The target was ribosomal RNA large subunit methyltransferase H from unclassified Candidatus Peregrinibacteria.

Target sequence, possibly one domain of the protein: MKIRVVQVGKTKKQEIHDMVEEFLKRLRPFAKIEIIVIQPSPPSKTVTKEKCSEEEGARILKQLNGFALNGFTVAMDERGKEMTSYEFADFLNKFRSSGETLTFVIGGAYGLSENVKAHTDAILSLSKMTFTHEMVRAFLVEQIYRGFCILHKKEYHN

Starting minibinder sequence: GDDDRKLRRKQVAVYRELAEANANSENAEAFVRQFREALKEFFGDDPEAREGAESILRIFSDQ

All structures and binding changes described here came from a computational model assessing predicted interfaces, and none was measured.

## Round 1: position 10

The first mutation took lysine 10 to alanine, in the binder's first helix. The lysine had rested against the target's Asp18 and Met19, forming a salt bridge with the aspartate.

The result was a large predicted gain, and this design became the template for further mutations. Ala10 still touched both residues. Elsewhere, the binder's Lys6 gained a salt bridge with target Glu22, and its Tyr15 packed against target Glu142. A small, helix-favoring side chain may have let the helix settle more snugly.

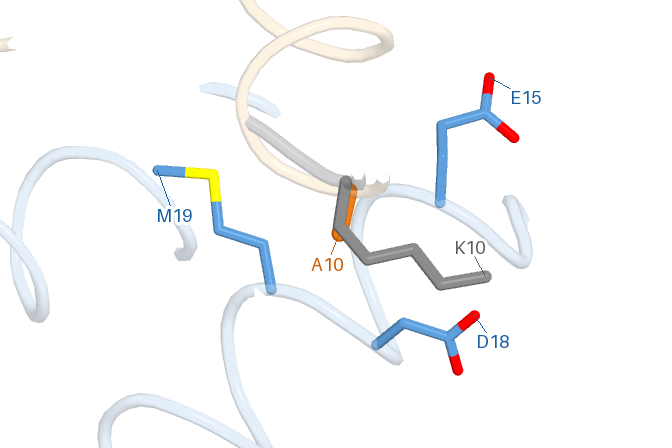
Lysine 10 to alanine beside target Glu15, Asp18 and Met19, with the old side chain gray, the new one orange and target residues blue. Each close-up shows one of several predicted models, with close polar atoms joined by dashes; the discussion ignores those that don't recur across predictions.

## Round 2: positions 11 and 15

Glutamine 11 was changed to tryptophan and tyrosine 15 to phenylalanine. On the target, Gln11 had touched Met19 and Phe23, Tyr15 had touched Phe139 and Glu142, and both had hydrogen-bonded to Glu142.

The pair was predicted to bind far more weakly and was dropped. The model could not place it reliably on the target. Tryptophan may have been too bulky, and phenylalanine lacks the hydroxyl that bonded to Glu142, but the two effects could not be separated.

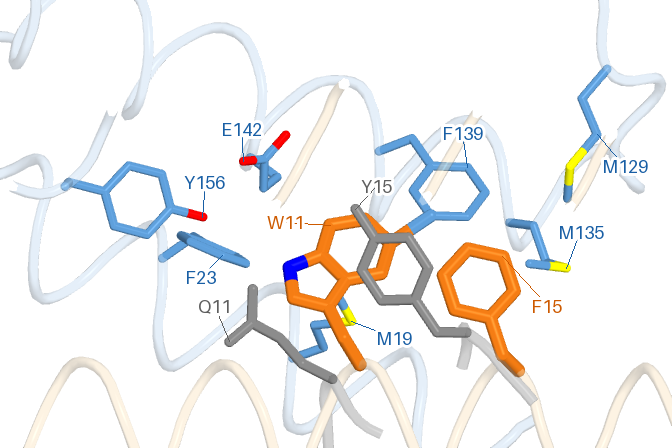
Glutamine 11 to tryptophan and tyrosine 15 to phenylalanine, with target residues including Met19, Phe23, Phe139 and Glu142.

## Round 3: positions 18 and 27

This round combined leucine 18 to alanine with asparagine 27 to tyrosine. Leu18 had lain against the target's Met129, Phe131, Met135 and Phe139, while Asn27, in the second helix, had touched Met129.

The variant was superior by the score and became the template. Ala18 kept the leucine's partners except Met129, and Tyr27 leaned on target Lys128. The binder's Phe31 now reached target Phe131 and Phe139, although contacts with target Thr130 and Met129 lapsed elsewhere. Trimming the leucine perhaps made room for that ring, but neither mutation was tested alone.

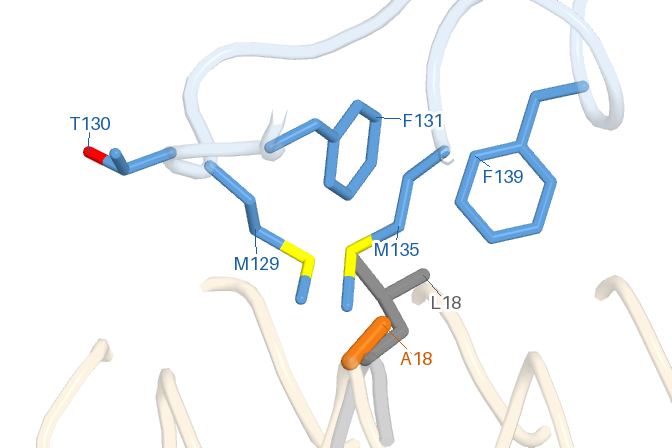
Leucine 18 to alanine, with target Met129, Phe131, Met135 and Phe139.

## Round 4: position 14

Valine 14, in the first helix, was mutated to glutamine. It had nestled among the target's Glu15, Ile16, Met19 and Phe139.

A large predicted loss followed, so valine stayed. No dependable binding arrangement emerged. This largely hydrophobic site probably suited a compact, nonpolar side chain better than a longer amide in need of hydrogen-bond partners.

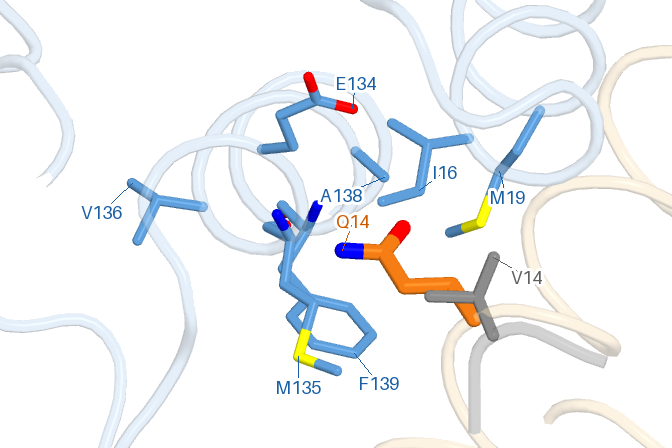
Valine 14 to glutamine, overlaid on the template's pose, with target residues including Ile16, Met19 and Phe139.

## Round 5: position 17

Next came glutamate 17 to valine. The glutamate had formed a salt bridge with Lys13 in a target loop and had also touched target Met135.

By the score, the variant was far inferior, and it was set aside. Val17 retained the methionine contact but lost the salt bridge, and the binder's Phe31 slipped off target Phe131 and Phe139. The charge pair likely helped position the binder, and valine's poorer fit to helical structure may have added to the cost.

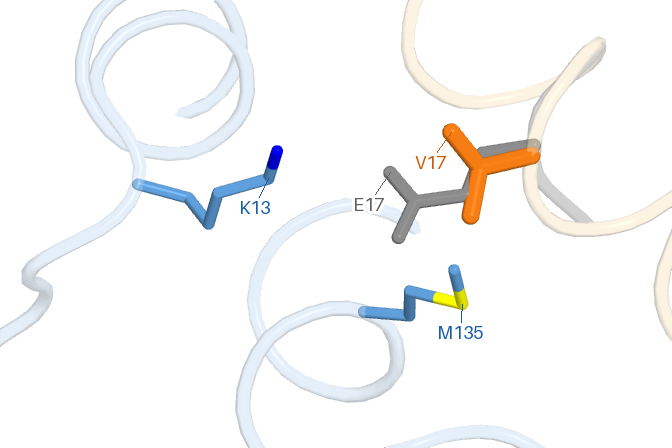
Glutamate 17 to valine, with target Lys13 and Met135.

## Round 6: positions 15 and 22

Tyrosine 15 to glutamate was paired with asparagine 22 to serine. Tyr15 had engaged target Phe139 and Glu142. Asn22 had touched target Met129 and hydrogen-bonded to the backbone of Thr130.

Predicted binding fell sharply, and the template was kept. The variant's placement was uncertain. Glutamate would bring a negative charge near the target's Glu142, and serine might be too short to reach the loop backbone, so either could have contributed.

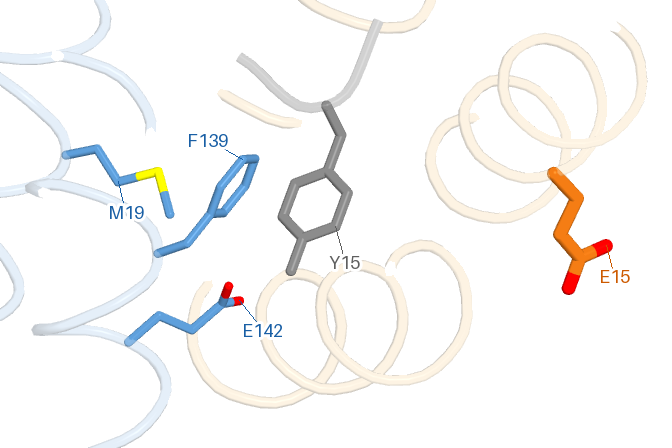
Tyrosine 15 to glutamate, overlaid on the template's pose, with target Met19, Phe139 and Glu142.

## Round 7: positions 22 and 28

Asparagine 22 was changed to valine and alanine 28 to methionine. Both original residues had touched target Met129, and the asparagine also bonded to the Thr130 backbone.

This gave a large predicted loss, and neither was retained. Val22 still met Met129, but its side chain could not hydrogen-bond, and Met28 found no consistent partner. The binder's Phe31 again lost target Phe131 and Phe139. A new salt bridge from binder Glu37 to target Arg146 apparently could not offset the looser hold on the loop.

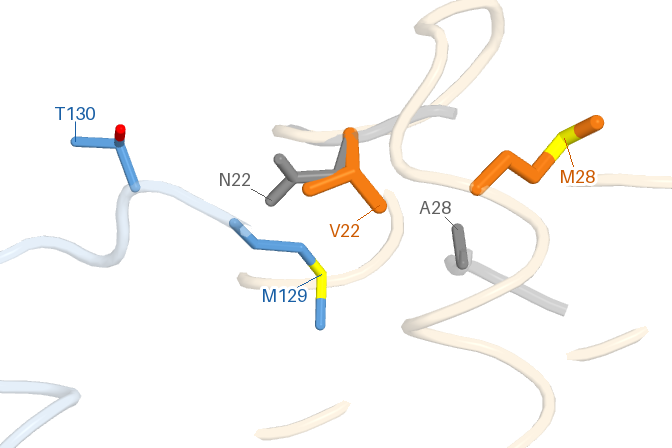
Asparagine 22 to valine and alanine 28 to methionine, with target Met129 and Thr130.

## Round 8: positions 7 and 15

The mutations were leucine 7 to glutamine and tyrosine 15 to isoleucine. Leu7 had fitted against Met19, Glu22, Phe23 and Arg26 along a target helix, while Tyr15 had spanned target Phe139 and Glu142.

The design was predicted to bind much more weakly and was discarded. Its position on the target was unresolved. Plausible causes were a polar amide in the leucine's greasy site and the removal of tyrosine's ring and hydroxyl.

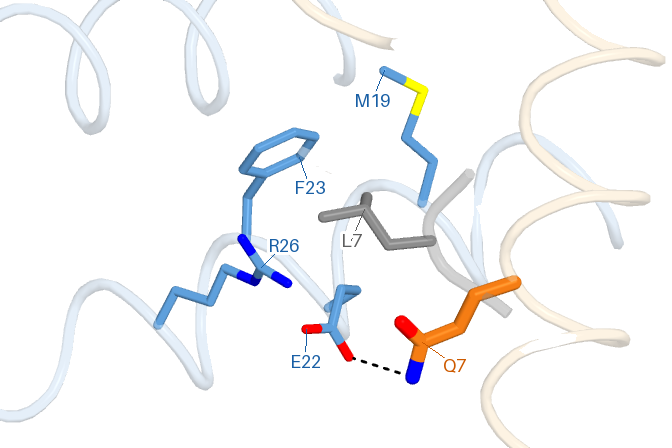
Leucine 7 to glutamine, with target Met19, Glu22, Phe23 and Arg26.

## Round 9: positions 15 and 31

Tyrosine 15 to methionine accompanied phenylalanine 31 to leucine. Both rings had touched target Phe139, with Tyr15 also reaching Glu142 and Phe31 reaching Met129 and Phe131.

The variant proved far inferior by the score, leaving the template unchanged. No trustworthy complex was predicted. Both replacements were hydrophobic, which suggested that shape or the tyrosine's hydrogen bond mattered beyond greasiness alone.

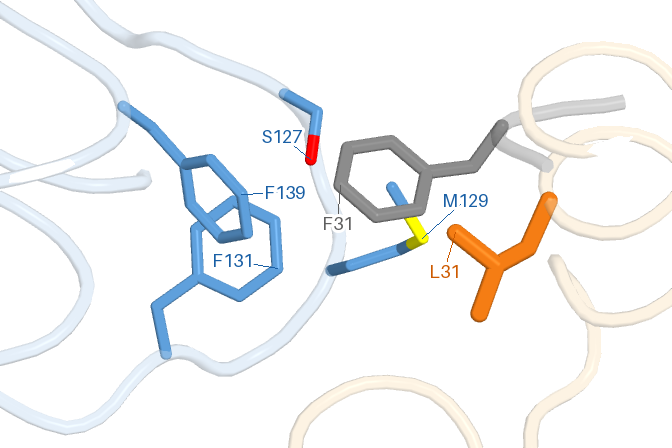
Phenylalanine 31 to leucine, with target Ser127, Met129, Phe131 and Phe139.

## Round 10: position 21

Alanine 21, which had no persistent contact with the target, was mutated to methionine.

Predicted binding was essentially unchanged, and the mutation was not carried forward. Met21 reached the target's Thr130, Thr132 and Met135, yet these contacts brought no clear benefit. The cost of ordering a flexible side chain may have cancelled the extra packing.

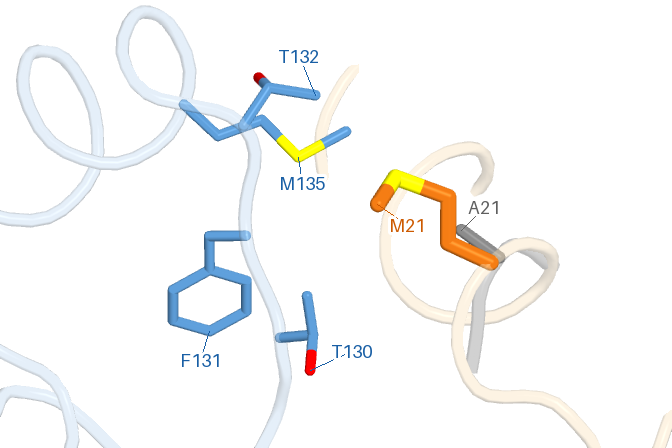
Alanine 21 to methionine, with target Thr130, Phe131, Thr132 and Met135.

## Round 11: positions 11 and 41

Glutamine 11 to glutamate was tested with glutamate 41 to lysine. Gln11 had touched target Met19 and Phe23 and bonded to Glu142. Glu41, in the second helix, had formed a salt bridge with target Arg146.

The predicted loss was large, and the template stood. Glu11 kept Met19 but lost Phe23 and sat close to Glu142, while Lys41 lay against Arg146. Each mutation had replaced a favorable polar interaction with like charges, so repulsion was the likely explanation.

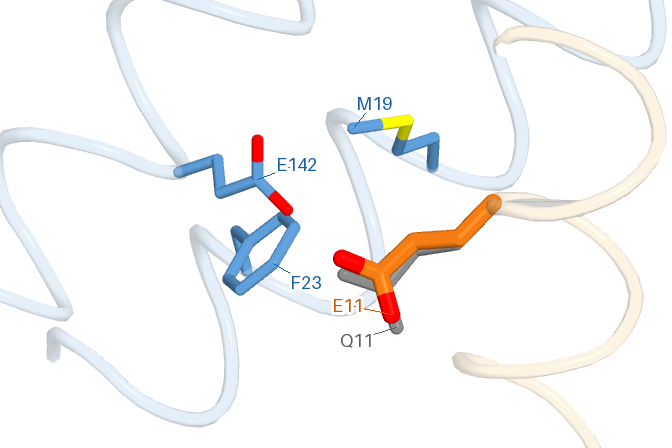
Glutamine 11 to glutamate, with target Met19, Phe23 and Glu142.

## Round 12: positions 3 and 11

Aspartate 3 was changed to serine and glutamine 11 to methionine. Asp3 had made a backbone hydrogen bond with target Arg26 while lying near the like-charged Glu22. Gln11 had contacted target Met19, Phe23 and Glu142.

This design was predicted to bind more tightly and took over as the template. Ser3 kept the backbone bond and added hydrogen bonds to Glu22 and Arg26. Met11 packed against the glutamine's former partners without hydrogen-bonding to Glu142. Relieved repulsion and a slender, nonpolar side chain could both have helped, though their shares were unknown.

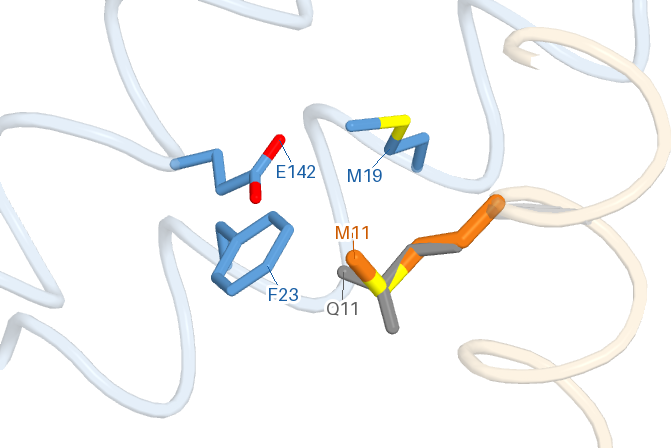
Glutamine 11 to methionine, with target Met19, Phe23 and Glu142.

## Round 13: positions 14 and 15

Valine 14 to arginine was combined with tyrosine 15 to isoleucine. These neighbors had shared target Phe139, with the valine also touching Glu15, Ile16 and Met19, and the tyrosine bonding to Glu142.

A steep predicted loss ruled the pair out, and the model found no convincing placement. Like glutamine earlier, arginine was probably too long and polar for position 14, although losing the tyrosine could also have been responsible.

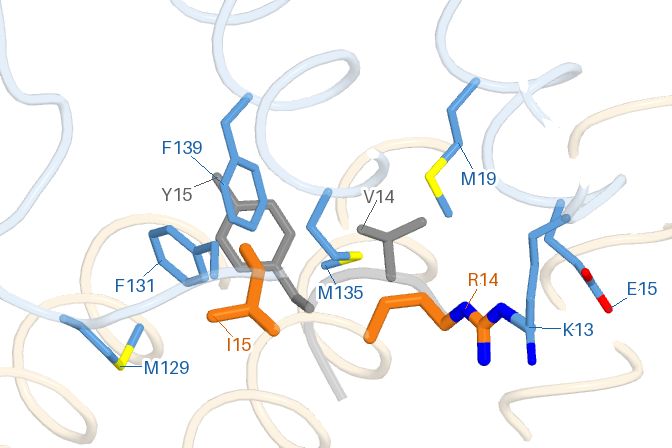
Valine 14 to arginine and tyrosine 15 to isoleucine, with target residues including Glu15, Met19 and Phe139.

## Round 14: positions 7 and 27

This round made leucine 7 to isoleucine and tyrosine 27 to alanine. On the target, Leu7 had touched Met19, Glu22, Phe23 and Arg26, and Tyr27 now lay across both Lys128 and Met129.

The variant was far inferior by the score and was not kept. Ile7 lost Met19, and Ala27 only grazed the loop. Isoleucine branches closer to the backbone than leucine and alanine has little reach, so packing likely suffered at both sites.

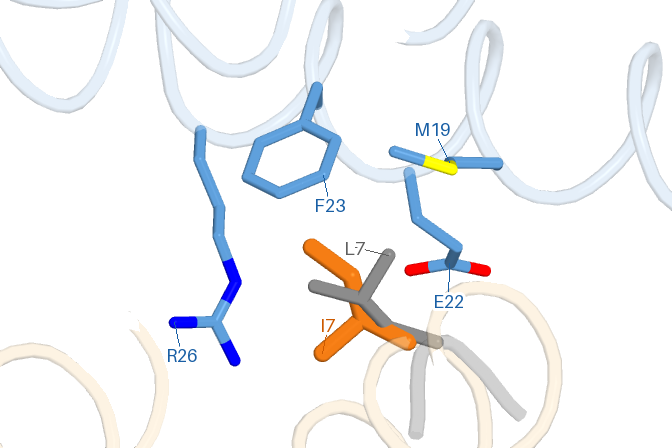
Leucine 7 to isoleucine, with target Met19, Glu22, Phe23 and Arg26.

## Round 15: positions 15 and 31

Tyrosine 15 to histidine was joined by phenylalanine 31 to leucine. The original rings had together covered the target's Met129, Phe131, Phe139 and Glu142.

Binding was predicted to be much weaker, so both rings stayed. His15 touched Phe139 but no longer reached Glu142, and Leu31 kept only Met129. The binder's Ala18 and Ala28 also lost contacts. The smaller side chains seemed unable to span this surface.

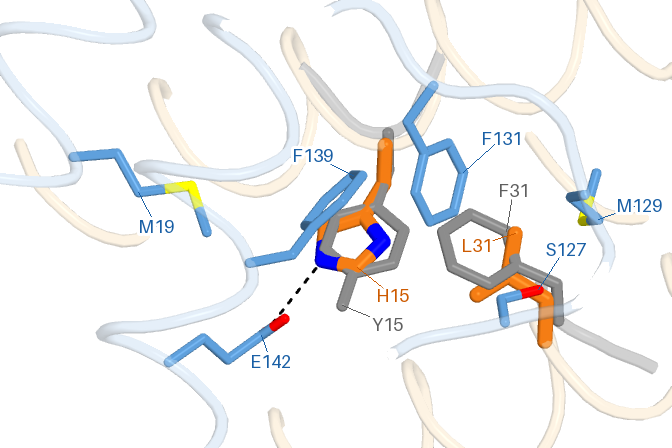
Tyrosine 15 to histidine and phenylalanine 31 to leucine, with target residues including Met129, Phe131, Phe139 and Glu142.

## Round 16: positions 22 and 38

Asparagine 22 was mutated to serine and alanine 38 to tryptophan. Asn22 had held the target loop at Met129 and Thr130, while Ala38 had only brushed target Glu142 and Arg146.

The outcome was a large predicted loss, and the template remained. Ser22 lost the backbone hydrogen bond and scarcely met Met129, while Trp38 merely skimmed Glu142. The binder's Ala18 and Phe31 both lost target Phe131. As with valine at position 22, the loop may have lacked its anchor, though the tryptophan's bulk could also have interfered.

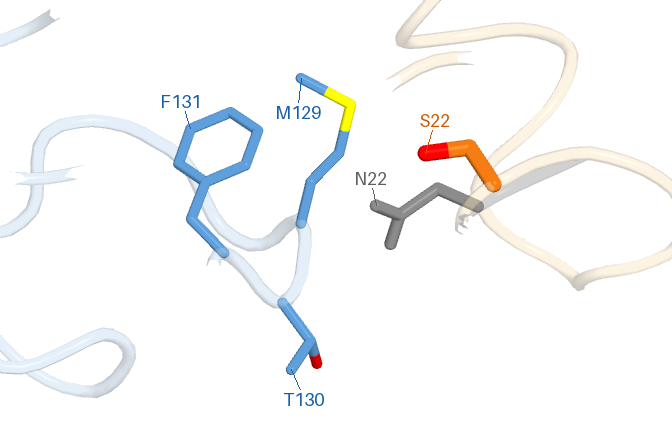
Asparagine 22 to serine, with target Met129, Thr130 and Phe131.

## The resulting design

The best design was the round 12 template, carrying Ser3, Ala10, Met11, Ala18 and Tyr27. It showed a large predicted gain over the start, with a confidently modelled interface.

Final sequence: GDSDRKLRRAMVAVYREAAEANANSEYAEAFVRQFREALKEFFGDDPEAREGAESILRIFSDQ

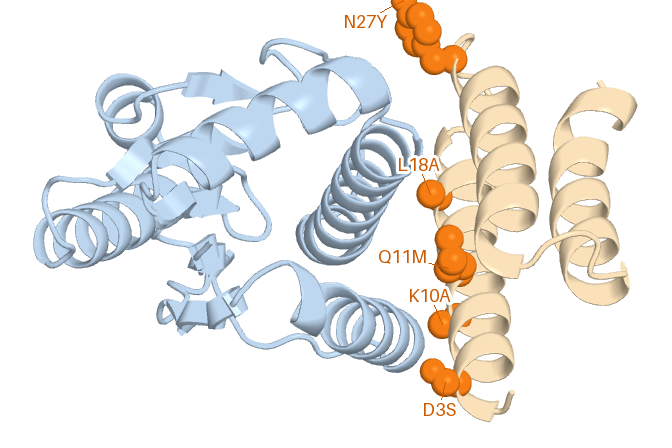
The whole final complex, with the target pale blue, the binder pale orange and side chains differing from the start as orange spheres.

The predictions favored a hydrophobic core built from the binder's Leu7, Met11 and Val14 against the target's Met19, Phe23 and Phe139, together with aromatic rings at binder positions 15 and 31. Tyr15 offered both packing and a hydrogen bond to target Glu142. Every variant lacking it fared far worse, although each carried a second mutation. Small residues suited binder positions 10 and 18, with alanine at 10 the only gain traced to a single mutation.

Around that core, the model favored a neutral hydrogen-bonding residue at binder position 3, Glu17 opposite target Lys13, Asn22 reaching the target's Thr130 backbone, and Tyr27 over target Lys128 and Met129. An acid at binder position 41 complemented target Arg146 or, in the final design, Lys153. The predictions argued against long polar side chains at binder position 14, like charges facing target Glu142 or Arg146, and smaller substitutes for the binder's interface rings. Extra bulk at binder positions 21, 28 and 38 brought no predicted benefit in the variants tried.